The target is a minor capsid protein from Lactobacillales, or possibly one domain of it.

Target sequence: MDSLYDHIAAEMPFLKLGYLGLEESLVMYPLPGSQTIVQFQDGSSDERLLYEIAYKSKSQQKIVDTMWQLTELLSHTDSLDGQGNTFQFIRLQVTNLPFLNNLDQQGYYTYLLDFSVEATILEKENVK

Starting binder sequence: SMIQNLIAGQLIIKIIEPLFGPLPEIREIVERLKRMGPEAQAEFFEALMESGEDIEEALEEFLRRH

Predicted structure:
Amino acid sequence: MDSLYDHIAAEMPFLKLGYLGLEESLVMYPLPGSQTIVQFQDGSSDERLLYEIAYKSKSQQKIVDTMWQLTELLSHTDSLDGQGNTFQFIRLQVTNLPFLNNLDQQGYYTYLLDFSVEATILEKENVK
Amino acid sequence: SMIQNLIAGQLIIKIIEPLFGPLPEIREIVERLKRMGPEAQAEFFEALMESGEDIEEALEEFLRRH
Repeated sequence: MDSLYDHIAAEMPFLKLGYLGLEESLVMYPLPGSQTIVQFQDGSSDERLLYEIAYKSKSQQKIVDTMWQLTELLSHTDSLDGQGNTFQFIRLQVTNLPFLNNLDQQGYYTYLLDFSVEATILEKENVK
Repeated sequence: SMIQNLIAGQLIIKIIEPLFGPLPEIREIVERLKRMGPEAQAEFFEALMESGEDIEEALEEFLRRH
């Protein structure tokens, strides 16, 4: 069941939104490897969370234009809403600038863009 | 995790809006998600990641629920 989404189902929204072929896709997902940077004595901690954006298309130019636009958006992200006191945003860092990951046999390029978000996690189990 | 989803939800709105905002259907969805707030945006991201649904299907399902 899930195997169909990486070819047709995942591409349909981008076809409607991006005017390109059926197998075009732009997705974002968390990466494994999130880690505690610093653990404080009051129970709060600084965490680094990892994410990746993947853009697949037959148009390399469209990917490059979009991925560098995304790099600019991410690089200028200076705040996120911590939802009261659940977290406090520290910074967002682009950890890998857009790079070519794959060119498949049908001529689809896939570029990746990696970034991290550092935040202080404020709500730990220290309230009871 | 909840924090991961809260962060991702806000970021996905920042990404979708400038890239796809000119399209009327997406603009309406984005504005609705923004009005509903970060918790709803986190739920959208979680639904996208858990179901394996593409972005359009996840947006449509979210709108059906709200």

All structures and binding outcomes here are computed predictions, with no experiment behind them.

The first step makes the edits I7->W, P38->Y and M49->W in the starting binder, which serves as the reference. Its I7 rests against target Y51, L80, F87 and V117, P38 against target Q83, and M49 against target Y29 and P30. Relative to the reference, predicted binding deteriorates sharply. No reliable binding arrangement emerges. Tryptophan may be too large for the enclosed site of I7, though any of the edits could be responsible.

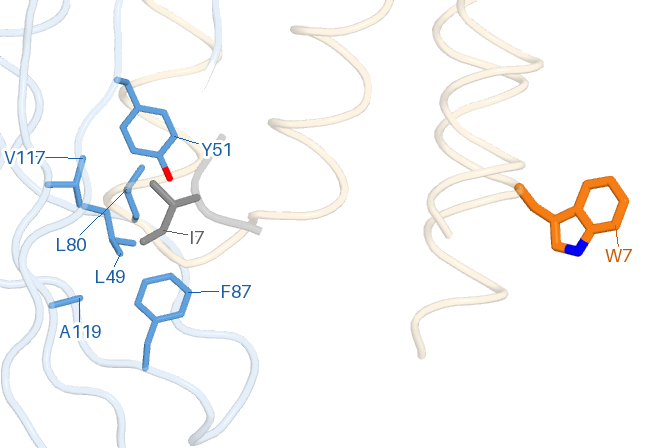
I7->W laid onto the earlier pose near target Y51, L80, F87 and V117, with the old side chain gray, the new one orange and target residues blue. These views use one predicted model apiece and draw its polar contacts as dashes; the description keeps to bonds found in a majority of the models.

Next comes E56->F, at a helix 4 position with no lasting target contact. Binding is expected to stay about level with the reference. The new ring meets target F14 and L20, but the binder shifts and its L6 leaves target F87, so gain and loss may cancel.

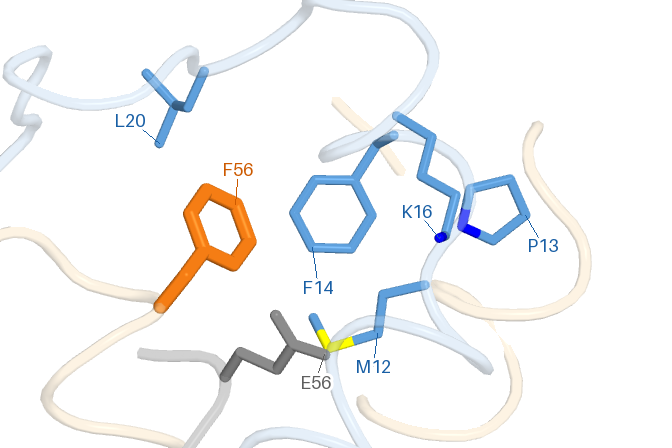
E56->F with target M12, P13, F14, K16 and L20.

Q10->L, I16->Y and P18->E all lie in helix 1. Binder Q10 touches target L80 and hydrogen-bonds to the backbone of target D81, I16 has no regular partner, and P18 meets target L73. The variant shows a predicted gain in affinity and becomes the reference. In a shifted pose, L10 lies against target L80 and F87, Y16 contacts target F14 and L15 and bonds to the latter's backbone, and E18 retains target L73. Added nonpolar contact and the removal of a helical proline could both help, but their shares cannot be separated.

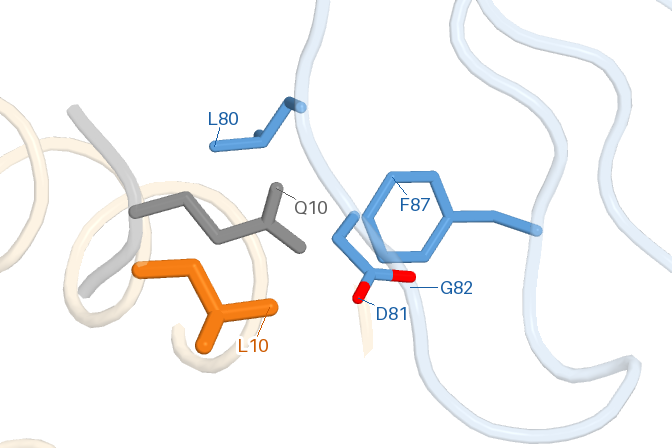
Q10->L with target L80, D81, G82 and F87.

I15->R replaces a binder side chain lying against target L15 and L70. The modelled complex seems far more loosely bound. Arginine reaches target L73 and hydrogen-bonds to target T77, but gives up L70. That bond probably cannot repay the cost of placing a charge among leucines.

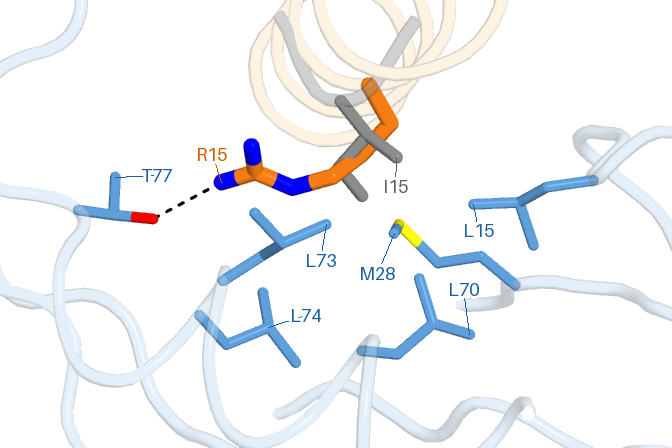
I15->R with target L15, M28, L70, L73 and T77.

The following step combines L6->F, Y16->L and F45->V. Binder L6 only grazes target T86 and F87, Y16 holds target F14 and L15, and F45 touches target L17. Predicted binding remains essentially unchanged. The pose moves, with F6 meeting target G82 and F87, L16 losing the backbone bond but touching target L15 and L17, and V45 falling out of contact. These changes may offset one another.

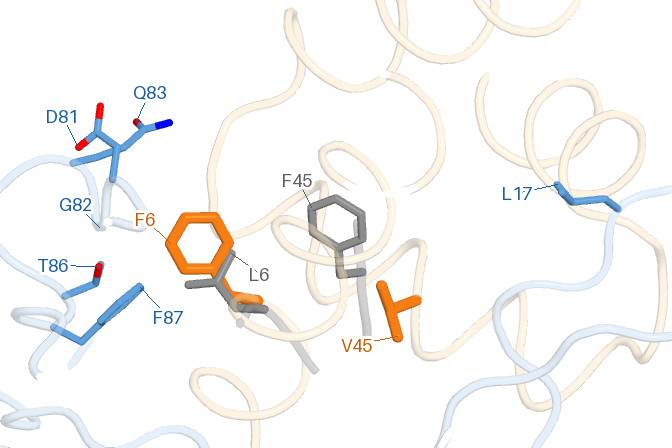
L6->F and F45->V with target L17, G82, T86 and F87.

N5->W, G52->E and D54->M come next. Binder N5 brushes target L17 and P30, G52 brushes target K16, and D54 touches target Y5 while forming a salt bridge with that lysine. Binding is expected to decrease relative to the reference. W5 spreads across target L17, Y19, Y29 and P30, and M54 meets target Y5 and F14. Losing the salt bridge, or the flexible loop glycine, may outweigh this extra contact.

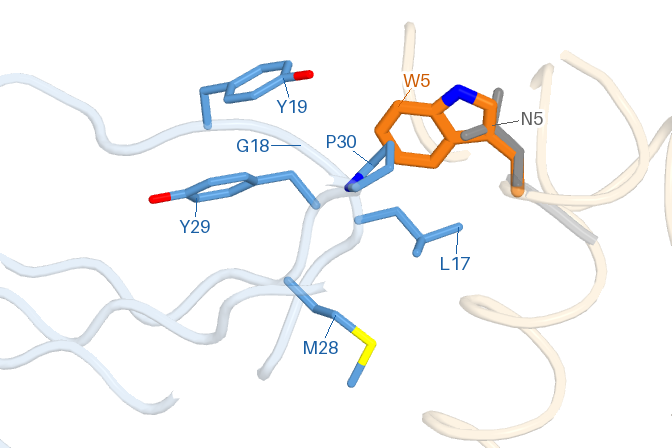
N5->W with target L17, Y19, Y29 and P30.

L33->Q alters a helix 2 residue that scarcely reaches target Q83. The prediction is a loss in affinity. Glutamine finds no persistent partner. So small a contact change explains little, and the leucine may instead support the binder's own fold.

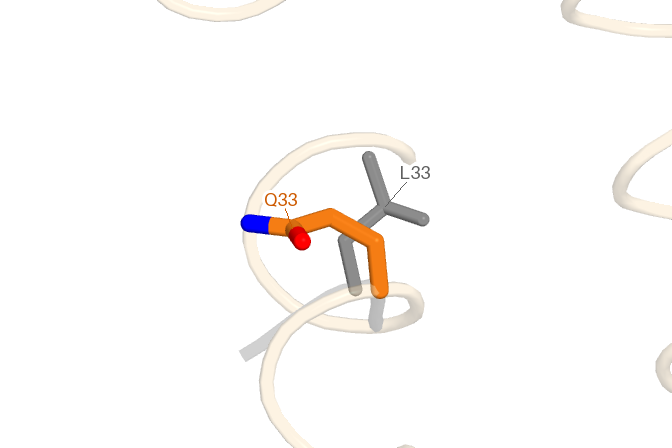
L33->Q, with no target residue close enough to be drawn.

N5->W is now paired with L19->I and G37->Y. Binder N5 lightly touches target L17 and P30, L19 lies on target Q69 and L73, and G37 skims target Q83. The computed complex seems more loosely bound. W5 makes the same broad contacts, I19 keeps only target L73, and Y37 has no partner. Both variants containing W5 fare worse, but neither isolates it.

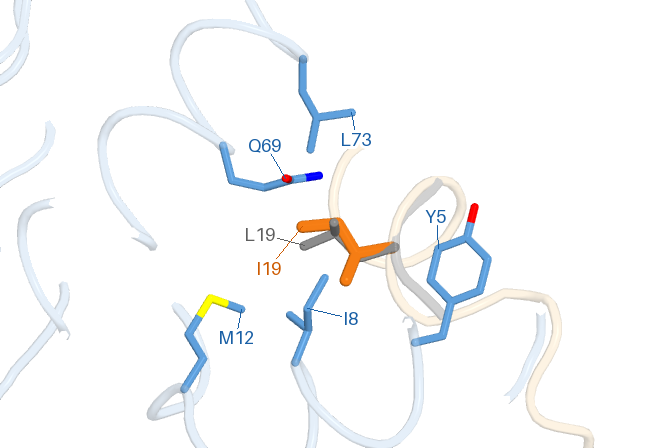
L19->I with target M12, Q69 and L73.

The next edits are L6->M, L10->I and L23->A. Binder L6 is at the fringe of target T86 and F87, L10 sits on target L80 and F87, and L23 has no stable contact. Predicted binding deteriorates. M6 reaches target F87 and I10 keeps the leucine's partners, but the pose shifts: binder L11 leaves target L92, and binder I15 and Y16 loosen their hold on target L15. Conservative edits can apparently disturb packing farther along the helix.

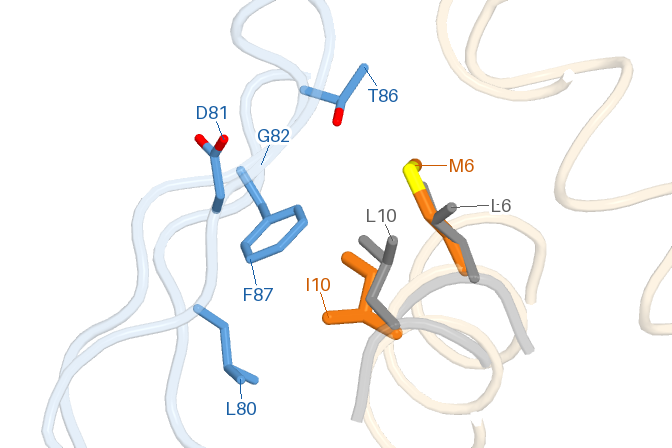
L10->I and L6->M with target L80, G82, T86 and F87.

I15->K, K34->Q and L48->F follow. Binder I15 meets target L15 and L70, the backbone of K34 bonds to target Q83, and L48 rests on target L17. Binding is expected to fall far below the reference. The model finds no dependable placement for the binder. A charge at position 15 is a plausible cause, given the arginine result, although the other edits may contribute.

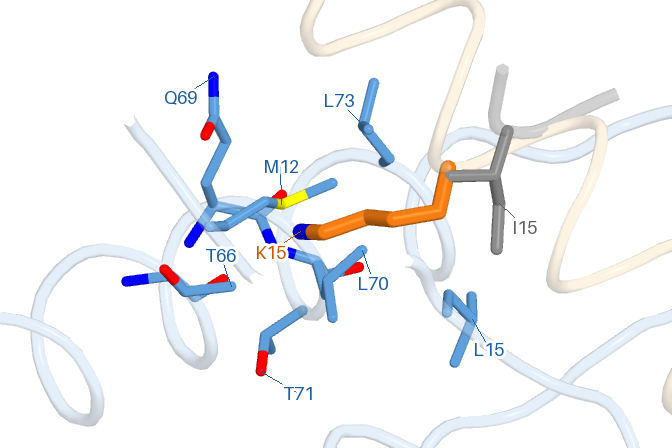
I15->K laid onto the earlier pose near target L15, L70 and L73.

Another step joins Q4->M, E39->Q and F45->L. Binder Q4 touches target P30 and L49, hydrogen-bonds to target S34, and bonds through its backbone to target Y51. Binder E39 forms a salt bridge with target K124, and F45 contacts target L17. The variant shows a large predicted loss in affinity. M4 keeps the backbone bond and adds packing on target Y51 and V127, but the S34 bond and the salt bridge disappear, and L45 hardly reaches target L17. Together these losses probably exceed what methionine supplies.

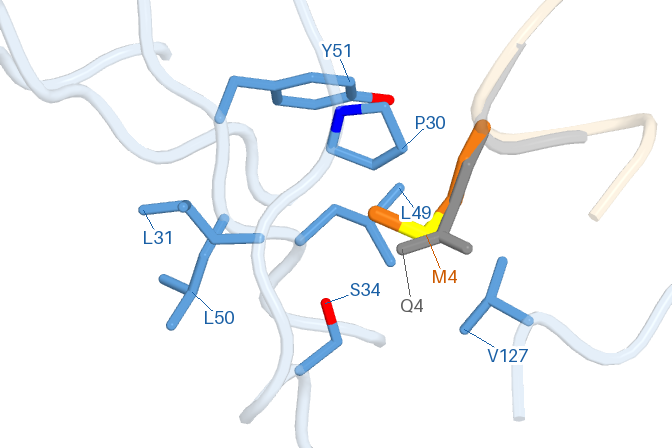
Q4->M with target P30, S34, L49, Y51 and V127.

P38->A, M49->L and E57->D change helices 3 and 4. Binder P38 meets target Q83, M49 spans target L17, G18, Y19 and Y29, and E57 grazes target Y5. The modelled complex seems less tightly bound. In the shifted pose, A38 only brushes target K16, while L49 and D57 make no sustained contact. The shorter side chains may lack the necessary reach.

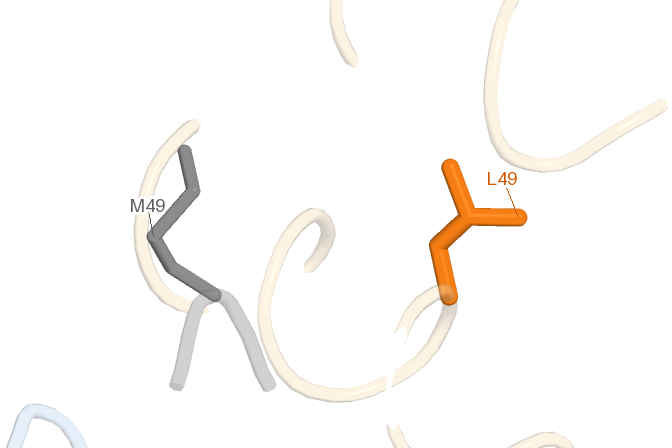
M49->L with the old binder laid onto the new pose and no target residue close enough to be drawn.

L6->E replaces the binder leucine that skirts target T86 and F87. Relative to the reference, predicted binding weakens. Glutamate hydrogen-bonds to target T86 and touches target F87, but the binder moves, separating its A8 from target Y51 and its L11 from target L92. A carboxylate beside an aromatic ring may cost more than the bond returns.

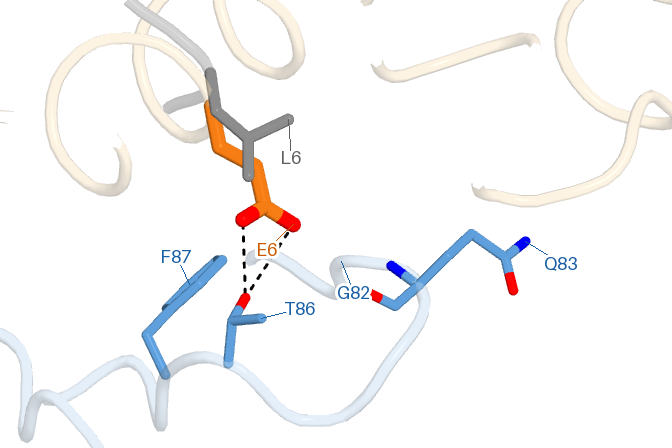
L6->E with target G82, Q83, T86 and F87.

I7->V, I15->A and K34->F are tried together. Binder I7 contacts target Y51, F87 and V117, I15 contacts target L15 and L70, and the K34 backbone bonds to target Q83. Binding is expected to decrease. V7 keeps its partners, but A15 only skims the target leucines and F34 loses the backbone bond. Underfilled hydrophobic sites are one possible explanation.

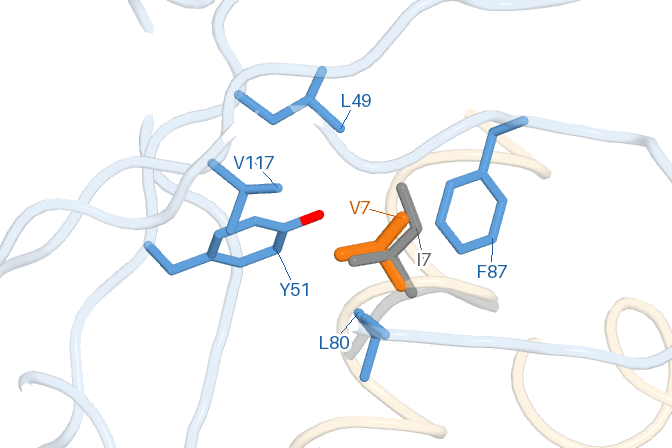
I7->V with target Y51, L80, F87 and V117.

L6->Y puts a phenol in place of the binder leucine at the edge of target T86 and F87. A gain in affinity is predicted, and this variant becomes the reference. The ring lies against target G82 and F87 and hydrogen-bonds to the backbone of target Q83. Phenylalanine reached the same surface in a variant that stayed level, which suggests the hydroxyl matters, although other edits cloud that comparison.

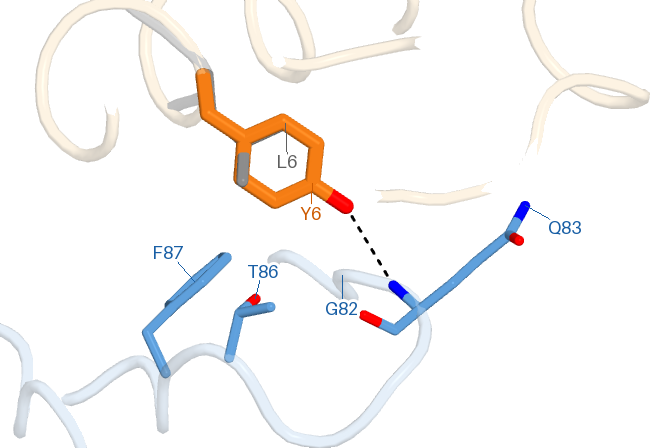
L6->Y with target G82, Q83, T86 and F87.

I15->V, I29->A and E46->R are then applied. Binder I15 now touches target L15, L70 and L73, while I29 and E46 have no regular target partners. The computed complex seems more tightly bound, and the edits are kept. V15 retains target L15 and L70, and A29 and R46 remain out of contact. Nearby, binder K14 gains target L73 and E18 bonds to target Q69. Valine may let the helix settle differently, but the contacts do not establish which edit helps.

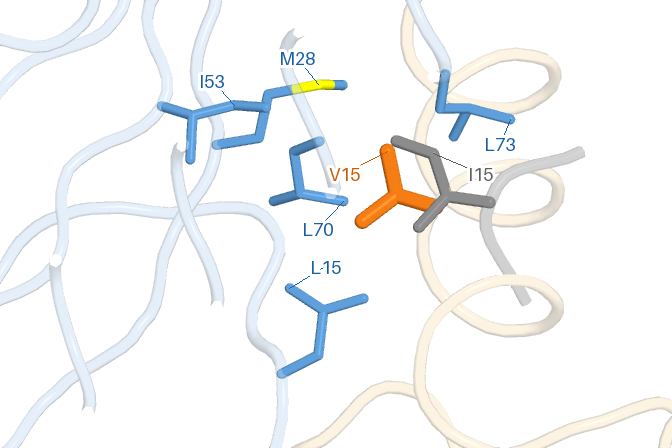
I15->V with target L15, M28, I53, L70 and L73.

This last variant is the best overall, with a confidently modelled interface and far better predicted binding than the start. It carries L6->Y, Q10->L, I15->V, I16->Y, P18->E, I29->A and E46->R.

Final binder sequence: SMIQNYIAGLLIIKVYEELFGPLPEIREAVERLKRMGPEAQAEFFRALMESGEDIEEALEEFLRRH

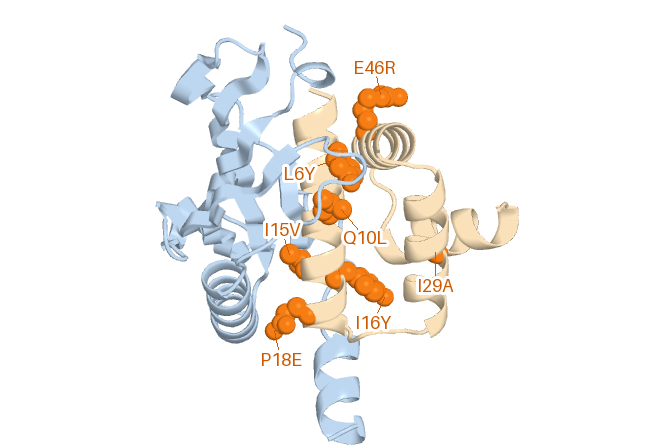
The whole final complex, with the target pale blue, the binder pale orange and side chains that differ from the start as orange spheres.

The predictions favor a binder whose first helix lays medium-sized nonpolar side chains along the target. Binder I7 and L10 cover target F87, L11 and I12 meet target M28, and position 15, as valine or isoleucine, joins L19 against target L70. At the margins, they favor uncharged hydrogen-bonding groups, with Q4 reaching target S34 and Y6 the backbone of target Q83. On helix 3, binder F45, L48 and M49 cover target L17 and appear worth preserving.

The clearest things to avoid are a positive charge at binder position 15, glutamate at 6 and glutamine at 33. Combined edits also suggest caution with tryptophan at 5 or 7, alanine at 15, and trading polar partners for extra hydrophobic contact.